Mutations in a nanobody designed against endoribonuclease YbeY

The starting design was a nanobody (VHH) modelled against endoribonuclease YbeY from the Terrabacteria group. All structures and binding effects described here were computed, not measured. Residues are numbered sequentially along each chain, without an antibody numbering scheme.

Target: MKQMENSFVEINRKFLNIIKPQIIKNCAMASLDIGSKSKCKETISISVITKSKMVELNKQFLQENHPTDVLAFPYSENWFFGRPVKNTKRDGEQKNHLGDIFLCFPIVEEQSKTLNTGLNLEINIMVAHGTLHLLGYDHETSDDQKEMIEKTVEIIKHLKLDHIKAKLSLEKRNE

Starting nanobody: DVQLQASGGGSVQAGGSLRLSCVASQNLSLLKSLGWYRQVPGSQRERVALILRNFILYAGSVEGRFTISRDNAKNSIYLQMNNLKPEDSAVYYCRAAGRRSYWGQGTQVTVSS

Structure prediction before any mutation:
């Protein structure tokens, strides 16, 4: 089964020599598989964009005039911590769209240096974070935050990345 | 369910233009994400253009040459393709997404050098 069919990745031309689309696709696939507590056939899209595009997006949707590292737009309100909340009819080959994720590369790059995670790890953390949000995870309580951190670390470990560094960094940034 | 019918493909010389149309069976204004994708045989489908409300994003390979638009009154999505190149040859698919994702059947674009 080609799991790559569950994600659509577009990277701004400025960053194509720095970020391989396959890295993002692999992380999205792992996040859907690990974050979902039932088989997830939904699609997601991930766009790596510039600061100016993120500012435009924030202004239009959140009425904020500054960029952020990642923004996720869920199109299904029926997910709760990896489980669909309501029965949604699907035909066998039609896939529902879970949502869209936008990554602001310059901010993620700056963040990777400030947090000492390195670019590759930070990108994977951001993709996992965005995908888990589309699956209904949040961090409104300390228990919810812990669950989201644990799922993110599990994804990072599955991808054979430095999950110990990821755990320490995630716990510190959420204090 | 939403049905999407794509049209407007064809053969054109390099440097030429084509306009693709995609007509939806239901009200497009209720769908949050509209886009055009393309696929050559043996490759994964790639996104060419996206509309998210009023936010528009293009693939770098087509930016400045292609324009996505919609006409909610006609339940239609368009892709104006100018200055076409042989590497633009592909089957083009429209997509509309909200809670569910819907695809058109595709329309072939062939650009000869």
């Amino acid at each position: 089964m080609k799991q790559m069919e569950n994600s659509f990745v577009e990277i701004n031309r400025k960053f194509l020599n720095i970020i391989k689309p396959q890295i993002i696709k692999n992380c999205a696939m792992a996040s859907l598989d690990i974050g979902s507590k039932s088989k997830c056939k939904e699609t997601i899209s991930i766009s790596v964009i510039t600061k100016s595009k993120m500012v435009e997006l924030n202004k239009q949707f959140l009425q904020e005039n500054h960029p952020t590292d990642v923004l996720a737009f869920p199109y299904s309100e029926n997910w709760f911590f990896g489980r669909p909340v309501k029965n949604t009819k699907r035909d066998g080959e039609q896939k529902n769209h879970l949502g869209d994720i936008f990554l602001c590369f310059p901010i993620v790059e700056e963040q990777s240096k400030t947090l000492n995670t390195g670019l590759n790890l930070e990108i994977n953390i951001m993709v996992a974070h965005g995908t888990l949000h589309l699956l209904g995870y949040d961090h409104e309580t300390s228990d919810d935050q812990k669950e989201m951190i644990e799922k993110t670390v599990e994804i990072i470990k599955h991808l054979k990345l430095d999950h110990i560094k990821a755990k320490l960094s995630l716990e510190k940034r959420n204090e | 369910d939403v049905q999407l019918q794509a049209s407007g493909g064809g053969s054109v010389q390099a440097g030429g233009s084509l306009r693709l149309s995609c007509v939806a069976s239901q009200n497009l204004s209720l769908l949050k994400s509209l886009g055009w994708y393309r696929q050559v045989p043996g490759s994964q489908r790639e996104r060419v253009a996206l509309i998210l409300r009023n936010f528009i994003l293009y693939a770098g390979s087509v930016e400045g040459r292609f324009t996505i638009s919609r006409d909610n009154a006609k339940n239609s999505i368009y892709l104006q393709m100018n200055n076409l190149k042989p590497e633009d040859s592909a089957v083009y698919y429209c997509r509309a997404a909200g809670r569910r994702s819907y695809w058109g059947q595709g329309t072939q674009v062939t650009v000869s050098s």

The nanobody lay across helix, strand and loop residues. Its CDR2 met the target's helical K53, E56, L57, Q60 and F61 and strand residues I49 and F102. CDR1 rested on target Y75, and CDR3 ran along the target loop from Q94 to H97. From the framework, Y37 and W103 packed against target F8, while Q44, R47 and G60 hydrogen-bonded to target K25, S47 and R13, respectively.

Round 1. F55L in CDR2 and Y102R in CDR3 were together predicted to destabilize the complex severely. Binder F55 had lain against target K53, E56, L57 and F102, with a backbone hydrogen bond to Q60, and binder Y102 against target Q94. The variant had no reliable pose. Either lost aromatic ring could have been responsible, and the starting design remained the current lead.

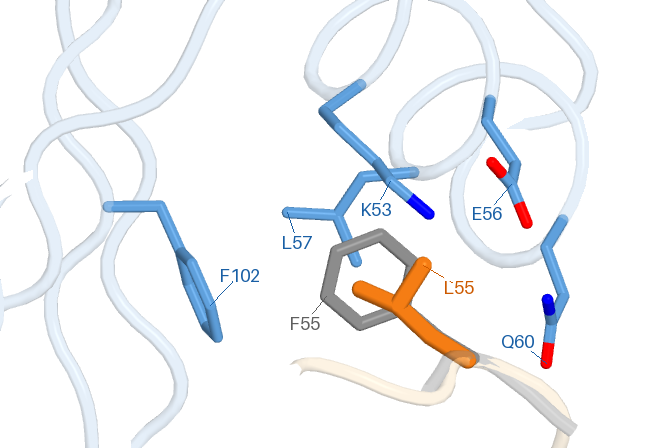
F55L laid onto the earlier pose, with the old side chain in gray, the new one in orange, and target K53, E56, L57, Q60 and F102 in blue. In every panel, a dashed line is a polar contact in that particular model; the description keeps to bonds found in a majority of the models.

Round 2. R99K in CDR3 left the predicted stability essentially unchanged. The arginine had only grazed target Y75, N78, N96 and H97. Lysine kept a long, positive side chain and formed a backbone-to-backbone hydrogen bond with Y75, while binder S101 gained packing on target H97. These contacts brought no clear benefit, and the mutation was not kept.

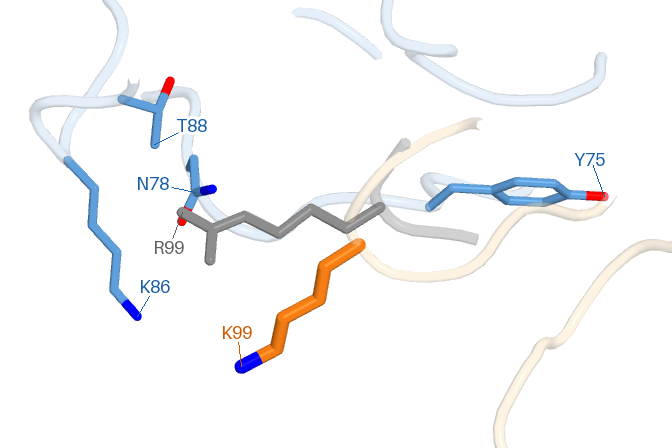
R99K with target Y75, N78, K86 and T88.

Round 3. S101W in CDR3 was predicted to destabilize the complex. The serine had sat at the edge of the target's Q94 to H97 loop, and with tryptophan the nanobody could not be placed confidently. The indole may have been too bulky for this site, and the serine was retained.

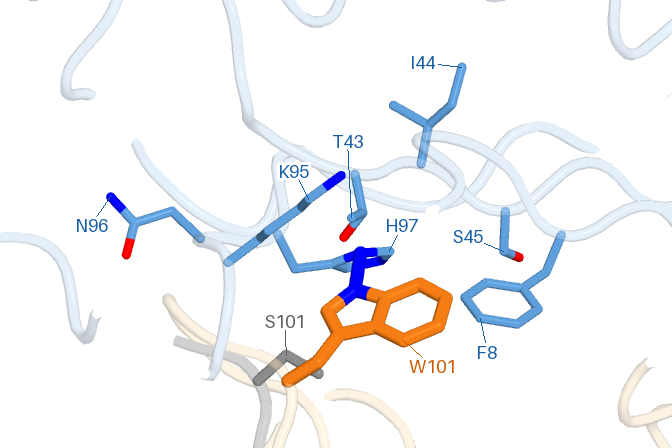
S101W with target F8, T43, S45 and K95 to H97.

Round 4. Pairing A59Y in CDR2 with S101D in CDR3 gave a large predicted destabilization. Binder A59 had only brushed target E10, and binder S101 the Q94 to H97 loop. No dependable pose emerged to show whether the added ring, the added charge or both were at fault. The pair was dropped.

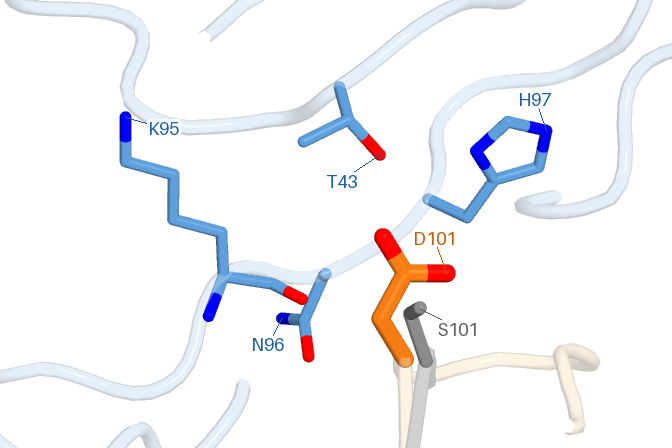
S101D laid onto the earlier pose, with target T43, K95, N96 and H97.

Round 5. L50W and A59G, both in CDR2, were predicted to destabilize the complex strongly. Binder L50 had packed against target F102, whereas A59 made little contact, and the variant's placement was uncertain. Tryptophan may have crowded the target's strands, or glycine may have loosened the binder's backbone. Neither was carried forward.

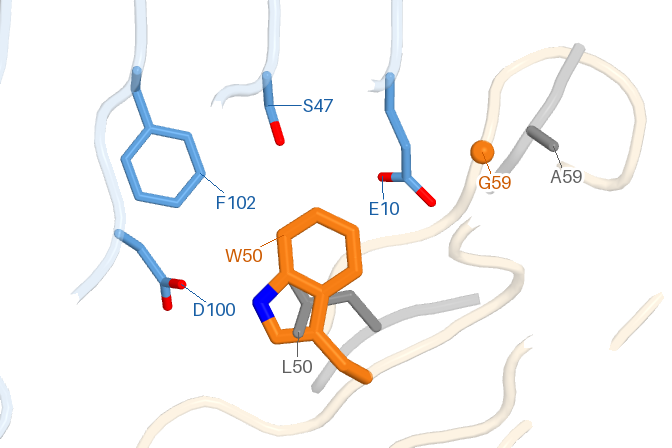
L50W and A59G with target E10, S47, D100 and F102.

Round 6. With G98L in CDR3, the complex was predicted to be less stable. The glycine had made only glancing contact with target Y75 and H97, and the leucine variant lacked a trustworthy pose. The contacts did not explain the loss, although glycine allows backbone angles that this loop may have needed. The current lead stood.

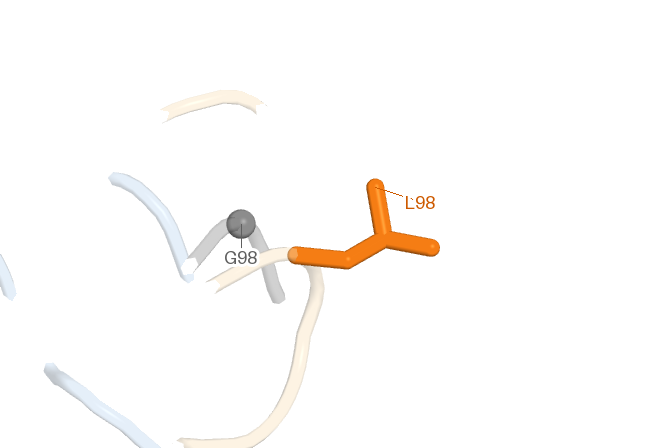
G98L, with no target residue close enough to be drawn.

Round 7. A large destabilization was predicted for L57W in CDR2. The binder's leucine had fitted against target I49 and K53, a suitable setting for an aliphatic group because lysine also offers a hydrocarbon stem. Tryptophan yielded no confident placement, possibly because its rigid ring exceeded the space, and was discarded.

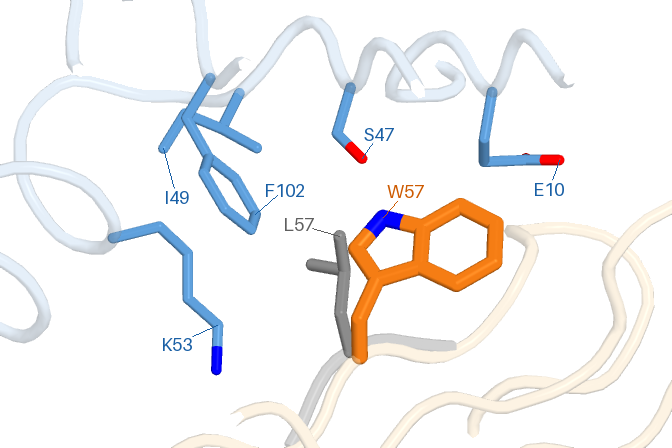
L57W laid onto the earlier pose, with target E10, S47, I49, K53 and F102.

Round 8. R99S in CDR3 was predicted to stabilize the complex, and the variant became the current lead. The arginine's marginal contacts gave way to a backbone-to-backbone hydrogen bond with target Y75. Binder S101 gained packing on target N96, although binder D1 approached the like-charged target D91. Lysine had made the same Y75 bond without benefit, so the gain more plausibly came from serine's small size or lack of charge.

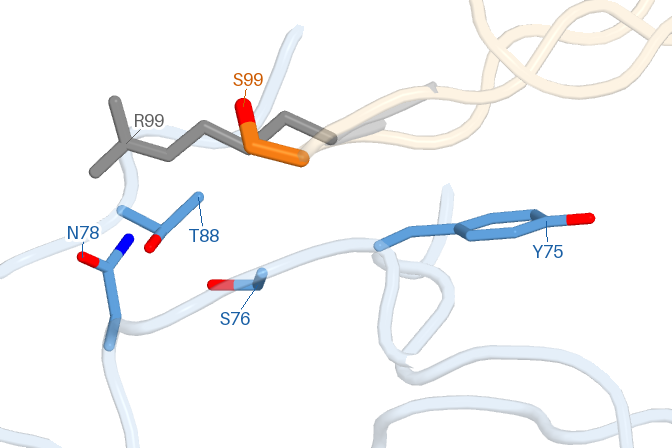
R99S with target Y75, S76, N78 and T88.

Round 9. R100Y, also in CDR3, was predicted to stabilize the complex further. In the current lead, binder R100 had packed against target R90, bringing two positive groups together. The tyrosine packed on target N96 instead. Relief of repulsion and a flat ring against the asparagine may both have helped, and Y100 was carried forward alongside S99.

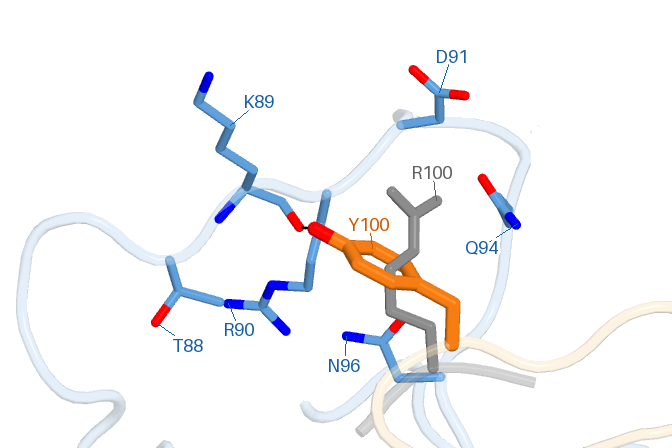
R100Y with target R90, D91, Q94 and N96.

Round 10. F55T in CDR2 was predicted to destabilize the complex greatly. Binder F55 had bridged target K53, E56 and L57 on the helix and F102 on a strand, and the threonine variant had no reliable pose. A short, polar side chain probably could not cover that surface. This agreed with round 1, now without a second mutation, and F55 stayed.

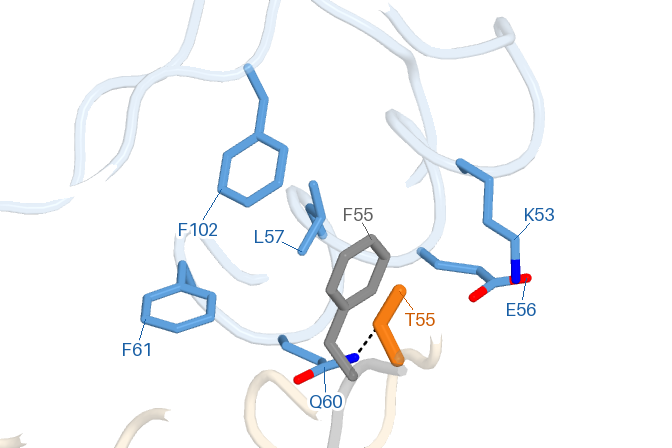
F55T with target K53, E56, L57, Q60, F61 and F102.

Round 11. L31G in CDR1 together with S101D in CDR3 was predicted to stabilize the complex greatly, and both entered the current lead. Binder L31 had made no steady contact, and glycine only skimmed target Y75. Binder S101 had hydrogen-bonded to the backbone of target K95. The aspartate made a backbone-to-backbone bond with K95, packed on K95 and T43, and hydrogen-bonded to T43, whose hydroxyl suits a carboxylate. Binder R95 switched its hydrogen bond from target T43 to S45 and gained packing on F8. Binder L57 replaced L50 against target F102, and binder K32 left target Y75. Neither mutation could be credited alone, especially as S101D had been part of the unfavorable pair in round 4.

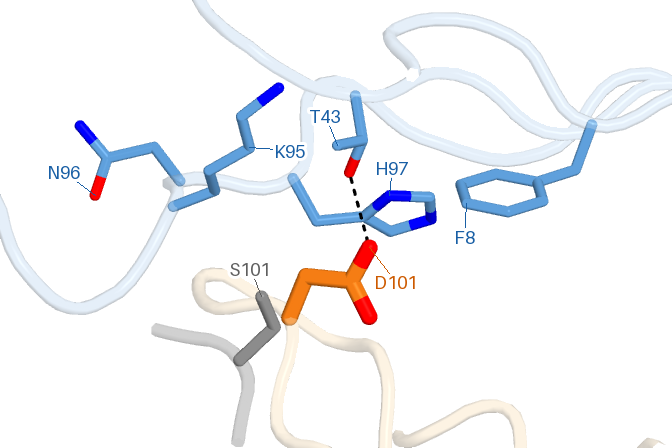
S101D with target F8, T43, K95, N96 and H97.

Round 12. For R95W in CDR3, the prediction was a much less stable complex. The binder's arginine had both packed on target F8 and hydrogen-bonded to S45, whereas tryptophan packed on H97. Binder D101 lost its packing on target T43, binder L52 left target Y75, and binder R47 lost a backbone bond to target E10. New contacts, including a salt bridge from binder D1 to target R90, did not compensate. Arginine's long stem and polar tip apparently suited these strands better, and it was retained.

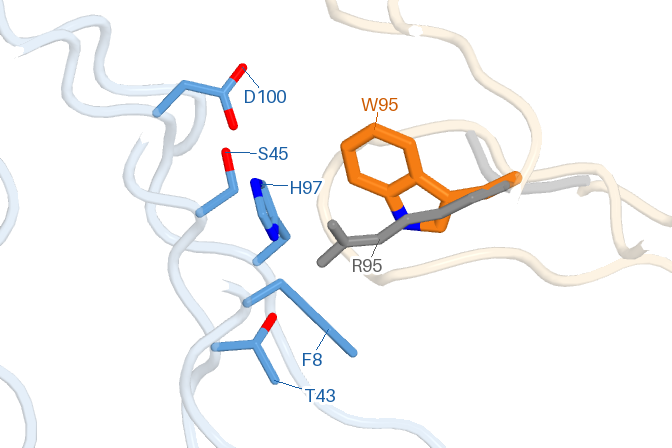
R95W with target F8, T43, S45, H97 and D100.

Round 13. L57Y in CDR2 was predicted to destabilize the complex sharply and was set aside. The binder's leucine now touched target F102 as well as I49 and K53, and tyrosine gave no credible pose. As with tryptophan, an aromatic ring seemed a poor match for this site.

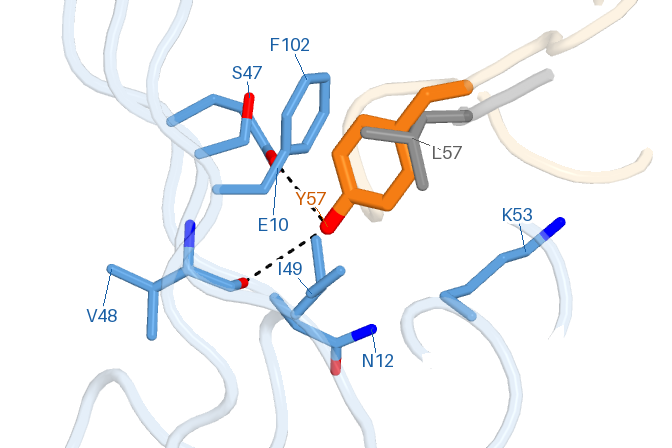
L57Y with target S47, I49, K53 and F102.

Round 14. Combining L57N in CDR2 with D101N in CDR3 led to a large predicted destabilization. The first put a polar amide in place of the leucine against target I49, K53 and F102, and the second removed the charge beside target T43 and K95. Without a reliable pose or single mutants, their effects could not be separated. The current lead was unchanged.

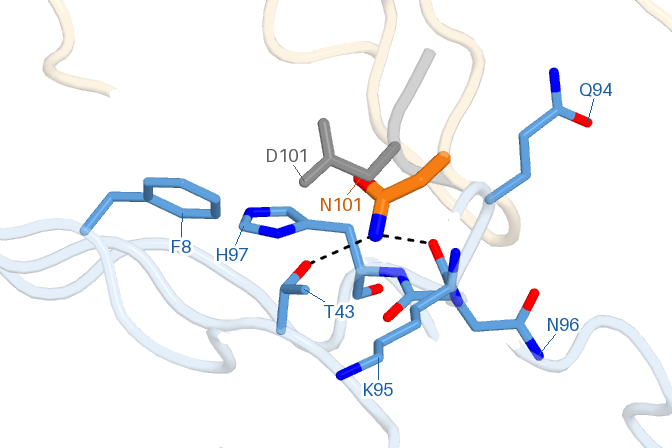
D101N with target F8, T43 and Q94 to H97.

Round 15. G31I in CDR1 was predicted to destabilize the complex strongly, although isoleucine made no steady target contact. Binder S33 lost a hydrogen bond to target D100. Several shifts from round 11 also reversed: binder L50 replaced L57 on target F102, and binder R95 left target F8 and bonded to T43 again. Because D101 was still present, glycine appeared to matter in its own right, perhaps by shaping CDR1, and it was kept.

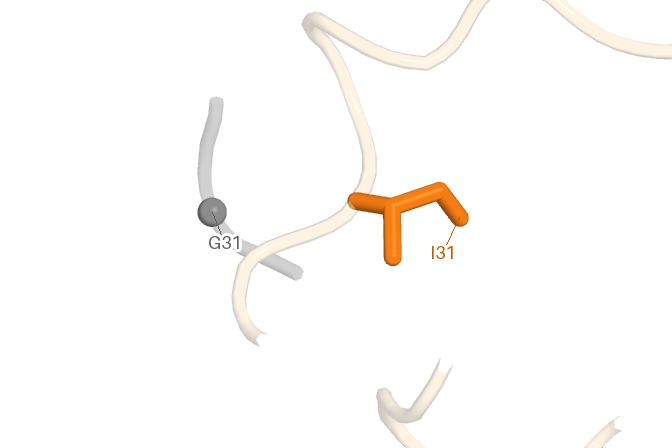
G31I with the old binder laid onto the new pose and no target residue close enough to be drawn.

Round 16. R53H in CDR2 and D101N in CDR3 were jointly predicted to leave the complex far less stable. Histidine kept binder R53's packing on target F61 but lost its hydrogen bond to the Q60 backbone. Asparagine kept the bond to target T43 and added others to the K95 and N96 backbone. However, binder R95 lost its bond to target S45, and binder R47 and S99 lost backbone bonds to target E10 and H97. Either mutation might have caused the decline, and neither was adopted.

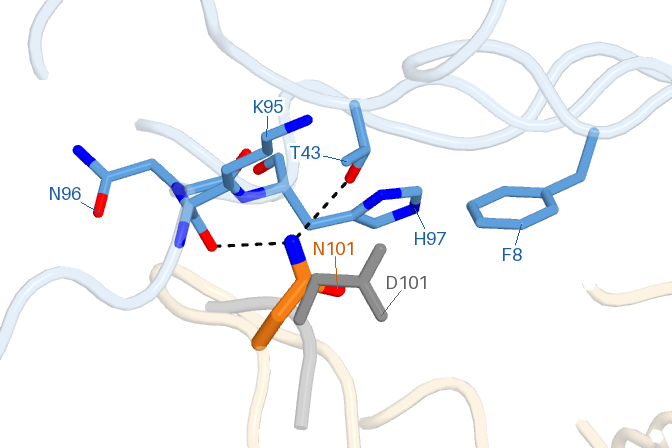
D101N with target F8, T43, K95, N96 and H97.

Round 17. S99F in CDR3 brought a large predicted destabilization and was not kept. The serine had by then formed a backbone-to-backbone hydrogen bond with target H97, whereas phenylalanine packed on target S76. Binder R47 lost its contacts with target E10, and binder D101 its packing on T43. New bonds from binder R95 to target T43 and H97 did not offset this. Together with the arginine and lysine results, this suggested that a small side chain fitted best.

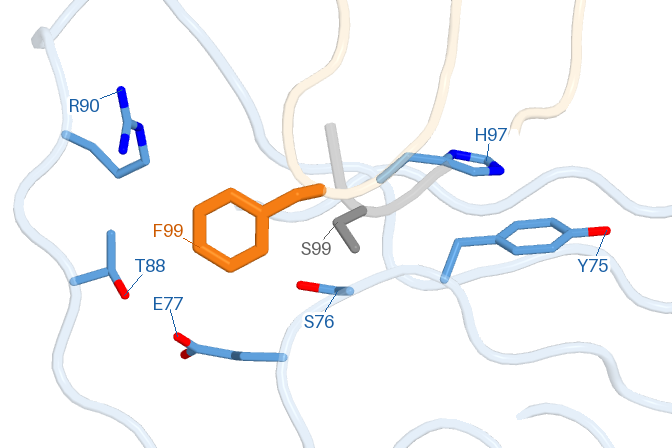
S99F with target Y75, S76, E77 and H97.

The best design was the one from round 11, carrying L31G, R99S, R100Y and S101D. It was predicted to form a far more stable complex than the starting design, with a confidently modelled interface.

Final nanobody: DVQLQASGGGSVQAGGSLRLSCVASQNLSLGKSLGWYRQVPGSQRERVALILRNFILYAGSVEGRFTISRDNAKNSIYLQMNNLKPEDSAVYYCRAAGSYDYWGQGTQVTVSS

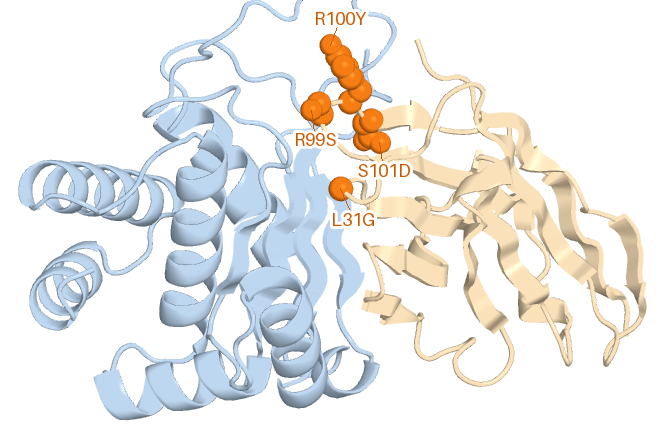
The final complex, with the target in pale blue, the binder in pale orange and the side chains that differ from the start as orange spheres.

Overall, the predictions favored a CDR2 that covered the target's helix and adjoining strands, with phenylalanine at binder position 55 against target K53, E56, L57 and F102, and leucine at 57 against target I49, K53 and F102. In CDR3, they favored arginine at 95 to reach target F8 and S45, small residues at 98 and 99, and tyrosine at 100 on target N96. Aspartate at 101, beside target T43 and K95, was favored in combination with glycine at 31. Binder Y37 and W103 on target F8, and binder L52 on target F61, Y75 and F102, also supported the modelled interface but were never varied. The predictions argued against a short polar residue at binder position 55, aromatic rings at 57 and 99, tryptophan at 95 or 101, and bulky aliphatic side chains at 31 and 98.